Side-chain changes in a minibinder against a Pseudomonadota integrase

The surface this binder covered is a patchwork of helices and loops on an integrase from Pseudomonadota, of which our sequence may be a single domain. Prolines, tyrosines and a histidine offer places for side chains to rest, among serines and many charged residues of both signs.

Here is the target: MLTANQIEKGKQTTTYTESDPRHEHDDCVRIAYEWLDAQPKLKGHSRSARPIKHLIERWAGRYVSTSDVEVAAHLHPEIRGRYPYFNLSSRLVEPSLERLRNIGEANKHSNYRDDHQLTDYSSREH

The binder had 64 residues, arranged as two helices joined by a loop, and it began as this sequence: NPPLTVDVIDRIMGGLFPEALELGKRRRAAAGEDDPDVDDPEVNAMAEALFELERELRRRARAQ

In silico complex, binder last:
């Protein structure tokens, strides 16, 4: 799990798409990181835009800012590109809920969980 | 007038993005392309317009 120091350094070193980045609880970075980690990575450059923050929020039941997704992507060793053009396959994997087990801010916004669609994913992580 | 909130913006955009993704799937199937990761410039242009709309809604929410 990402430490507070890793997250703070990530916030300072990330190149953001917006001039006014906005951060929530550090757990939002942890949530985004776990979702991104579950996804298959492409070797090459992707031009396909993905609505990454919306998928993350619905999976985790928690608002997650675009800026916090960008920090998580920056911290992940296999992710390249800039939001929303990360090197992720469109054959998305629904991450295991086990990844959220020790993330206290997960499920804070139950209405986001209600919008979660299994059909957004090609398969599920075990 | 009720203000724009992050929740409202998320609901608007969460309704629109799945339509763009579904269009991409249909266009790839019609073209006989079986790799879903091959780019479709028209779908990407639509997705970019949706991201610009989301940024604009956020700017309006901050201005309230």
């Amino acid at each position: 799990m990402l430490t507070a120091n890793q997250i703070e350094k990530g916030k300072q070193t990330t190149t953001y798409t917006e001039s006014d980045p906005r951060h929530e609880h550090d757990d939002c970075v942890r949530i985004a990181y776990e979702w991104l980690d579950a996804q298959p990575k492409l070797k090459g450059h992707s031009r396909s835009a993905r609505p990454i923050k919306h998928l993350i929020e619905r999976w985790a039941g928690r608002y997650v800012s675009t800026s916090d997704v960008e920090v998580a992507a920056h911290l992940h060793p296999e992710i390249r590109g800039r939001y929303p053009y990360f090197n992720l396959s469109s054959r998305l994997v629904e991450p295991s809920l086990e990844r959220l087990r020790n993330i206290g801010e997960a499920n804070k916004h139950s209405n986001y969980r209600d919008d979660h669609q299994l059909t957004d994913y090609s398969s599920r992580e075990h | 007038n009720p203000p724009l909130t992050v929740d409202v913006i998320d609901r608007i955009m969460g309704g629109l993005f799945p339509e763009a993704l579904e269009l991409g799937k249909r266009r790839r199937a019609a073209a006989g392309e079986d790799d879903p990761d091959v780019d479709d410039p028209e779908v990407n242009a639509m997705a970019e317009a949706l991201f610009e709309l989301e940024r604009e809604l956020r700017r309006r929410a901050r201005a309230q």

Every structure and binding effect we will look at was computed by a model, and none was measured. A script chose the mutations, and each variant was built on and compared with the current lead, meaning the best design up to that point.

1. We begin in the binder's connecting loop with D39V, which was predicted to strengthen binding. Asp39 had rested against the target's Arg47 and hydrogen-bonded to its Ser48. Valine kept the first contact and gave up those bonds, while the binder's Phe51 gained a contact with the target's Arg50. Exposed hydrogen bonds compete with water, so perhaps these had been worth little, though the contacts do not settle why valine did better. This variant became the current lead.

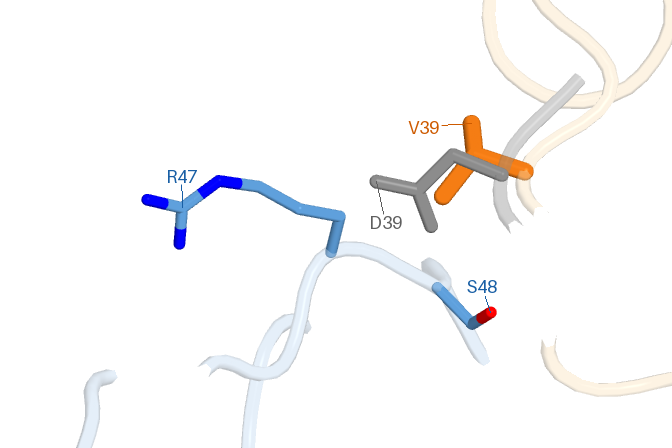
D39V beside the target's Arg47 and Ser48, with the old side chain in gray, the new one in orange and target residues in blue. The close-ups each come from a single predicted structure, whose polar contacts are dashed; the discussion ignores those that don't recur across predictions.

2. With F51Q, in the second helix, the design was predicted to bind more weakly. Phe51 had lain against the target's Ala49, Arg50, Pro51, Tyr83 and Pro84, a patch rich in nonpolar surface. The model could not place the glutamine variant with confidence, so we have no new contacts to inspect. A polar amide was probably a poor partner for those rings, and the current lead kept its phenylalanine.

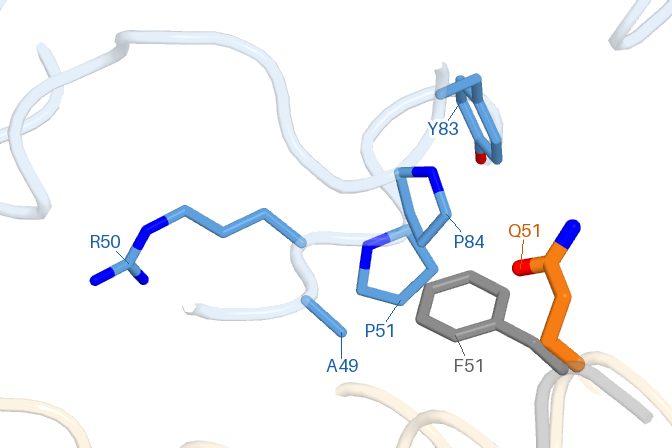
F51Q with the target's Ala49, Arg50, Pro51, Tyr83 and Pro84.

3. In the first helix, P18Q gave a variant predicted to bind more tightly. Proline had only grazed the target's Arg58, whereas glutamine formed a hydrogen bond with it. But notice that two things changed at once: the side chain reached farther, and the helix was relieved of a proline, which cannot donate a backbone hydrogen bond. Either could have contributed. The mutation joined D39V in the current lead.

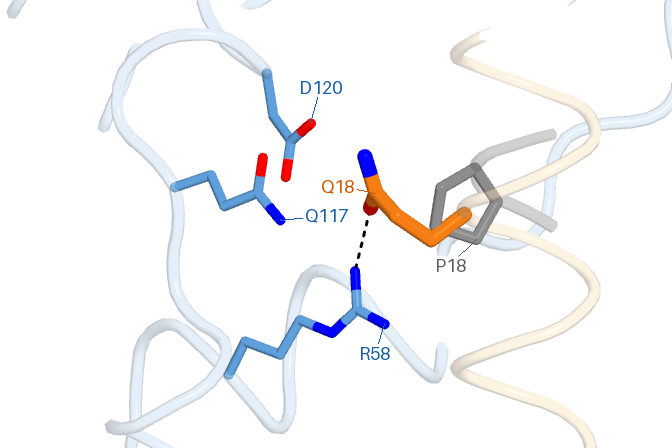
P18Q near Arg58, Gln117 and Asp120 of the target.

4. R11K, also in the first helix, left predicted binding about the same. Like the arginine before it, lysine leaned on the target's Tyr112 and formed a salt bridge with its Asp115, so either long, positive side chain seemed to serve. Elsewhere, the binder's Asp37 lost its salt bridge to the target's Arg91 without evident cost. Arg11 stayed.

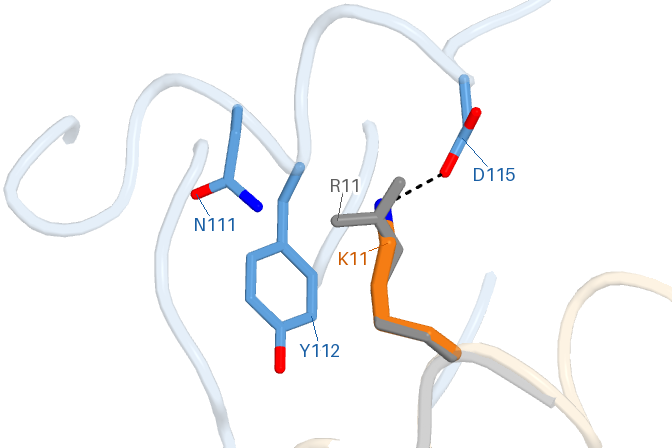
R11K with the target's Asn111, Tyr112 and Asp115.

5. Farther along that helix, G24A was expected neither to help nor to hurt. Neither residue made a lasting contact with the target, and the bridge from the binder's Asp37 to the target's Arg91 dropped out here too. Alanine generally suits a helix better than glycine does, but any such benefit went unseen, and the mutation was set aside.

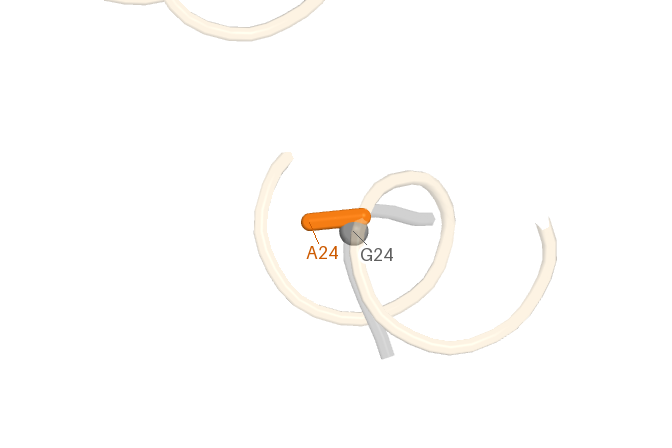
G24A on the binder, with no target residue near enough to be drawn.

6. Another glycine of the first helix was replaced in G15E, and the variant was about as likely to bind, by the model. Glycine had merely brushed the target's Arg58, and glutamate did no more. An opposite charge nearby did not guarantee a salt bridge. The current lead was unchanged.

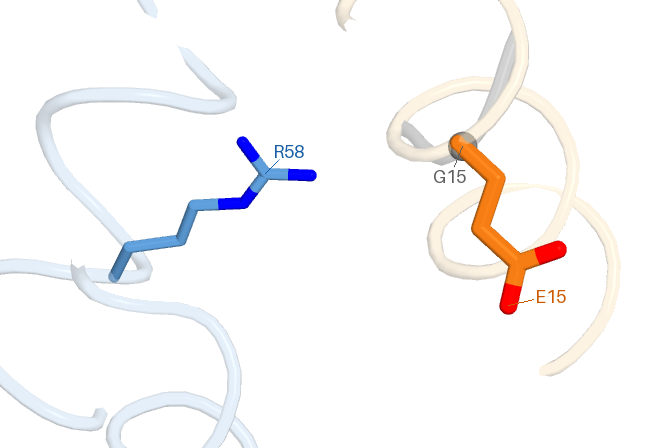
G15E next to the target's Arg58.

7. R62D reversed a charge near the end of the second helix, with little effect on predicted binding. Arg62 had paired with the target's Glu18 while lying against the like-charged Arg22 of the target. Aspartate bridged to Arg22 instead. Meanwhile, the binder's Arg58 came up against Arg22 and hydrogen-bonded to the target's Tyr63, and the binder's Asp35 lost its bridge to the target's Arg91. One reading is that attractions and repulsions were simply exchanged. The mutation was not kept.

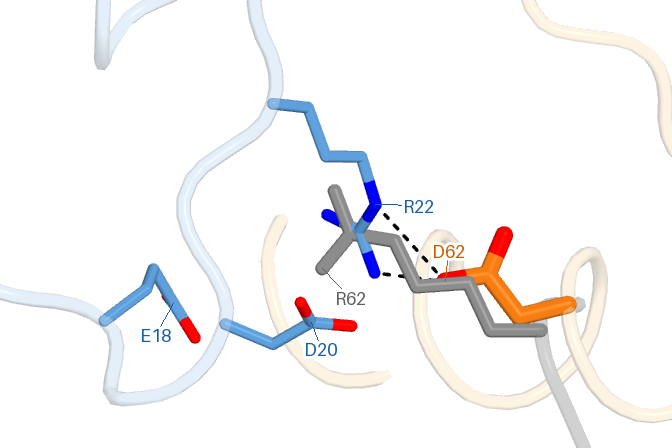
R62D among the target's Glu18, Asp20 and Arg22.

8. Back at position 51 in the second helix, F51I was predicted to strengthen binding. Of the phenylalanine's partners on the target, isoleucine retained only Pro51 and Pro84. Elsewhere, the binder's Asn1, Asp7 and Arg55 gained contacts with the target's His109, Tyr112 and Glu18, respectively, while the binder's Lys25, Asp35 and Asp37 lost salt bridges. Taken with the glutamine result, this suggests that the site favored a nonpolar side chain but did not need a ring. The smaller residue may have let the binder settle differently. F51I entered the current lead.

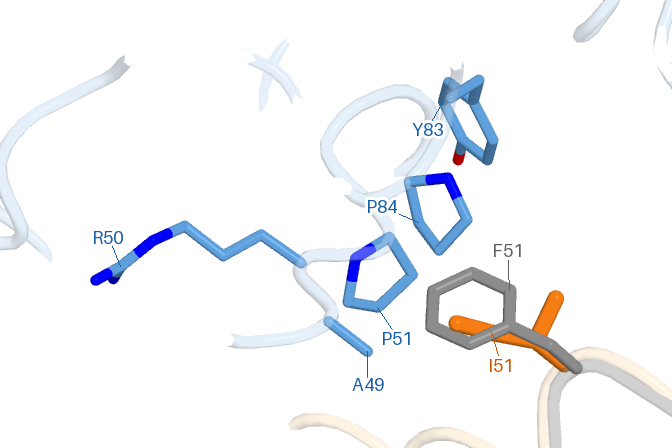
F51I with Ala49, Arg50, Pro51, Tyr83 and Pro84 of the target.

9. The F17D variant, altered in the first helix, was predicted to bind far more weakly. Phe17 had sat against the target's Pro51 and His54. Aspartate still touched both and even added a hydrogen bond to His54, but the binder's Asn1 and Pro2 lost their contacts with the target's Glu24, His109 and Tyr63. Most likely, the new bond could not repay the cost of removing a broad nonpolar ring and partly burying a charge. Phe17 was retained.

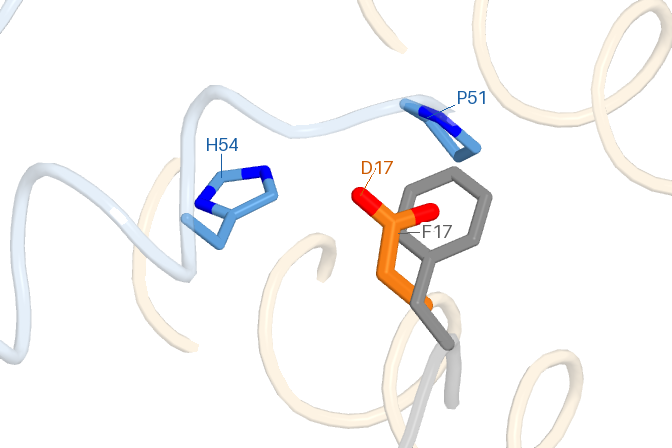
F17D beside the target's Pro51 and His54.

10. D37E lengthened an acid in the connecting loop and made no appreciable difference to predicted binding. Glutamate preserved the aspartate's hydrogen bonds to the target's Ser89 and Ser90 and also nestled against both. The binder's Pro36 stopped packing against Ser90, as did its Asp7 against the target's Tyr112. The loop apparently accommodated the extra length without profiting from it, and Asp37 stayed.

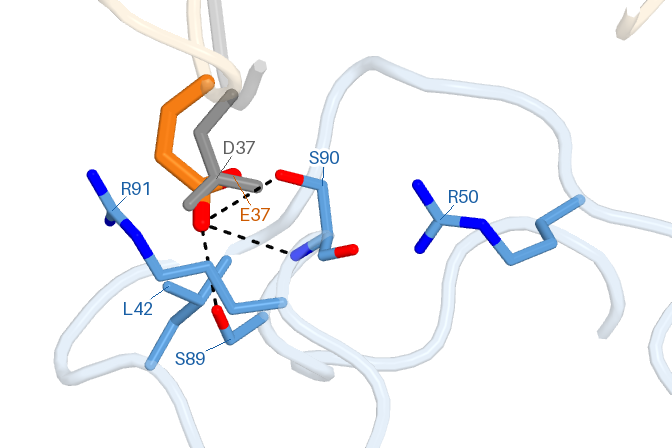
D37E with the target's Leu42, Arg50, Ser89, Ser90 and Arg91.

11. With R62L, late in the second helix, the design was predicted to bind about as well as the current lead. Leucine kept the contact with the target's Arg22 and removed the pairing of like charges. We have now seen positive, negative and nonpolar residues fare alike here, which suggests that this position contributed little. Leucine was not adopted.

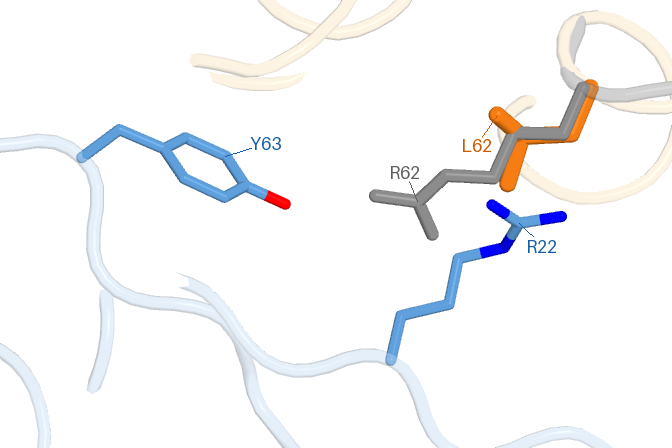
R62L near the target's Arg22 and Tyr63.

12. N44D, in the second helix, was expected to hurt binding. Asn44 had hydrogen-bonded to the target's backbone at Arg47 and Ala49, and aspartate held only the bond to Ala49. The two side chains have nearly the same shape, but asparagine can both donate and accept hydrogen bonds, whereas charged aspartate can only accept. The missing donor is a plausible explanation, even with a positive arginine close by. The current lead kept Asn44.

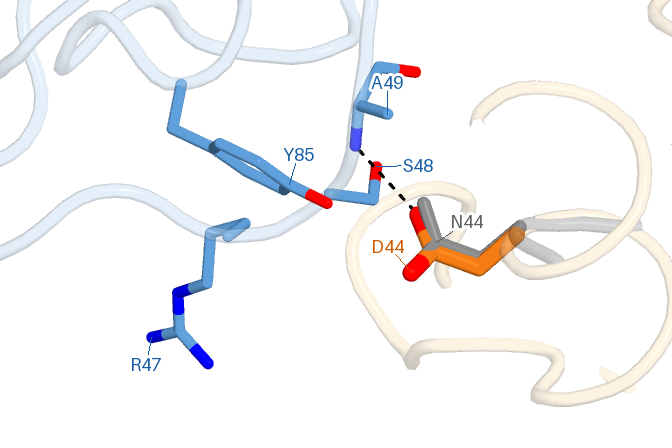
N44D with Arg47, Ser48, Ala49 and Tyr85 of the target.

13. Returning to the first helix, Q18L left predicted binding essentially unchanged. In the current lead, Gln18 hydrogen-bonded to the target's Arg58 and Asp120 and touched its Gln117. Leucine simply lay against that arginine. The binder's Phe17 gained a contact with the target's Arg50, while its Gly14 and Leu21 lost theirs with the target's Arg58 and Asp120. Since leucine matched glutamine without side-chain hydrogen bonds, the earlier gain may have come from removing proline or from reaching the target with a longer side chain. Gln18 remained.

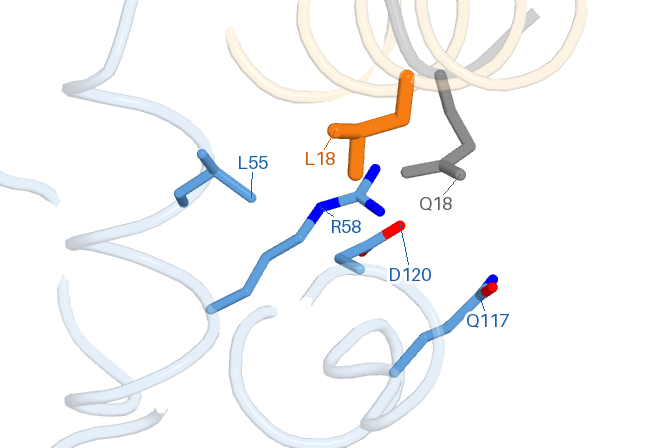
Q18L among the target's Leu55, Arg58, Gln117 and Asp120.

14. D10Y, in the first helix, was predicted to weaken binding greatly. Asp10 had formed a salt bridge with the target's Lys53 and touched its Tyr63, although it also lay near the target's like-charged Glu57. Tyrosine instead met Glu57 and the target's Tyr112, hydrogen-bonding to the latter's backbone. The binder shifted on the target, and its Asn1 and Asp7 lost contacts. Either the lost charge or the added bulk could have been responsible, and the variant was dropped.

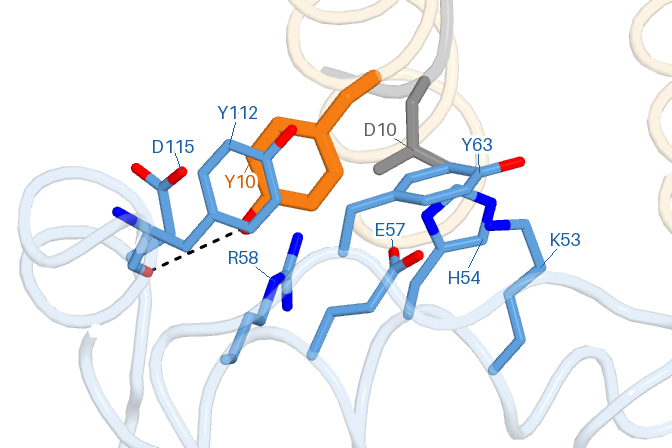
D10Y with target residues including Lys53, Glu57, Tyr63 and Tyr112.

15. At the same position, D10L made the design much less likely to bind, by the model. Leucine kept the contact with the target's Tyr63 but could not pair with its Lys53, and again the binder moved. Its Leu21, Ile51 and Arg58 picked up contacts, while its Asn1, Val6 and Gln18 lost some. Two quite different uncharged residues had now fared badly, which points to the salt bridge as an anchor for the binder's position. Asp10 stayed.

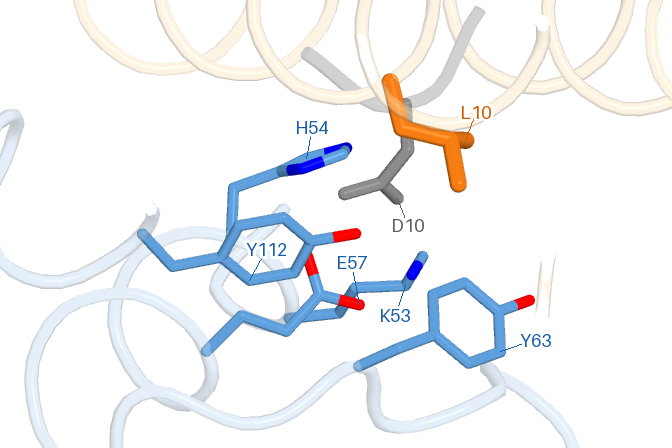
D10L with the target's Lys53, His54, Glu57, Tyr63 and Tyr112.

16. At the binder's amino terminus, N1Q was expected to be roughly neutral. The hydrogen bond from this residue's backbone to the target's Glu24 survived, while the bond to the target's His109 did not, so the latter appeared dispensable. Elsewhere, the binder's Asp35 regained its bridge to the target's Arg91, and its Asp7 no longer rested on the target's Tyr112. The mutation was not carried forward.

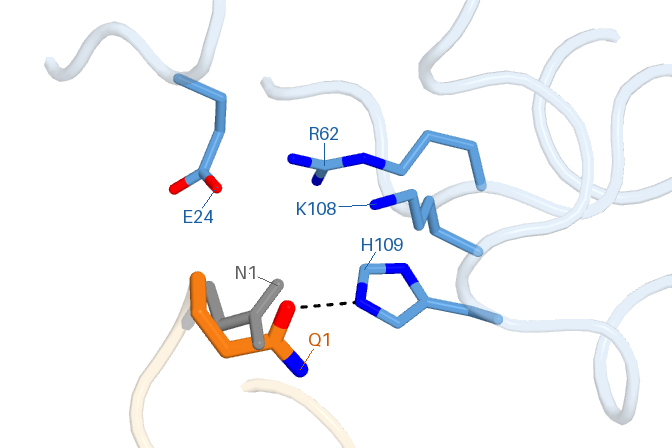
N1Q near Glu24, Arg62, Lys108 and His109 of the target.

17. D37Y put an aromatic ring in the connecting loop, and predicted binding held about level. Tyrosine left the target's Ser89 and Ser90 to lie against its Leu42 and Gly44, hydrogen-bonding to the target's backbone at Lys43 and Gly44. The binder's Pro36 likewise traded Ser90 and Arg91 for Leu42, and its Val39 reached the target's Ser48. The loop seemed to have found another arrangement of similar worth. The current lead kept Asp37.

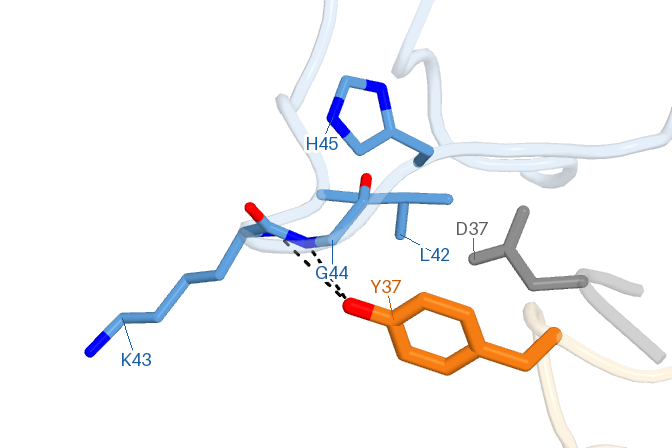
D37Y, with the old binder laid onto the new pose, beside the target's Leu42, Lys43, Gly44 and His45.

18. R55Q, in the second helix, was predicted neither to strengthen nor to weaken binding appreciably. Arg55 had made a hydrogen bond to the target's Thr17 and a salt bridge to its Glu18. Glutamine lost both and merely kept touching Glu18. Set beside Asp10, this suggests that salt bridges at one interface can differ greatly in value. Arg55 was left in place.

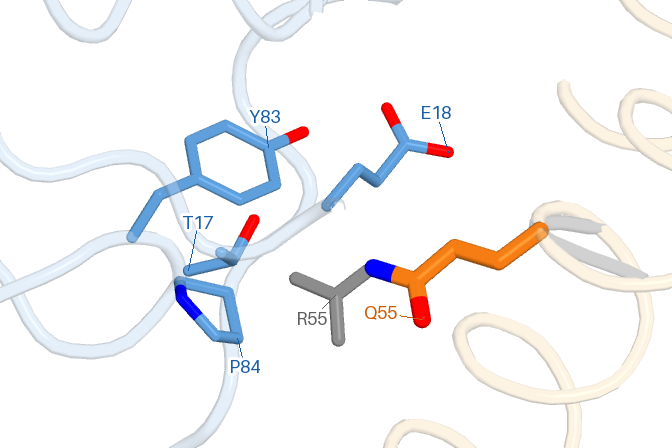
R55Q with the target's Thr17, Glu18, Tyr83 and Pro84.

The best design of the series therefore carried D39V, P18Q and F51I. It was predicted to bind far more tightly than the starting design, and its interface was modelled with confidence.

Here is its sequence: NPPLTVDVIDRIMGGLFQEALELGKRRRAAAGEDDPDVVDPEVNAMAEALIELERELRRRARAQ

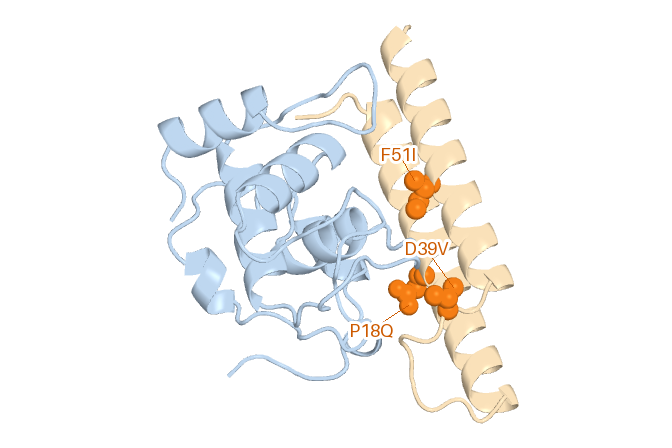
The whole final complex, with the target in pale blue, the binder in pale orange and the side chains that differ from the start as orange spheres.

So what did this target want from a binder? The predictions pointed most clearly to four binder positions. In the first helix, they favored aspartate at 10, paired with the target's Lys53, and a large nonpolar residue, phenylalanine, at 17 against the target's Pro51 and His54. In the second helix, they favored asparagine at 44, with its amide bonded to the target's backbone, and a hydrophobic residue at 51 against the target's Pro51 and Pro84, where isoleucine did better than phenylalanine.

The model also preferred valine to aspartate at binder position 39, and glutamine to proline at 18, where leucine served about as well. It was indifferent to the replacements tried at 1, 11, 15, 24, 37, 55 and 62, even when hydrogen bonds or salt bridges came and went. What the predictions argued against was exchanging the acid at 10 for a bulky uncharged residue, putting an acid at 17 or 44, or offering the target's prolines a polar side chain at 51.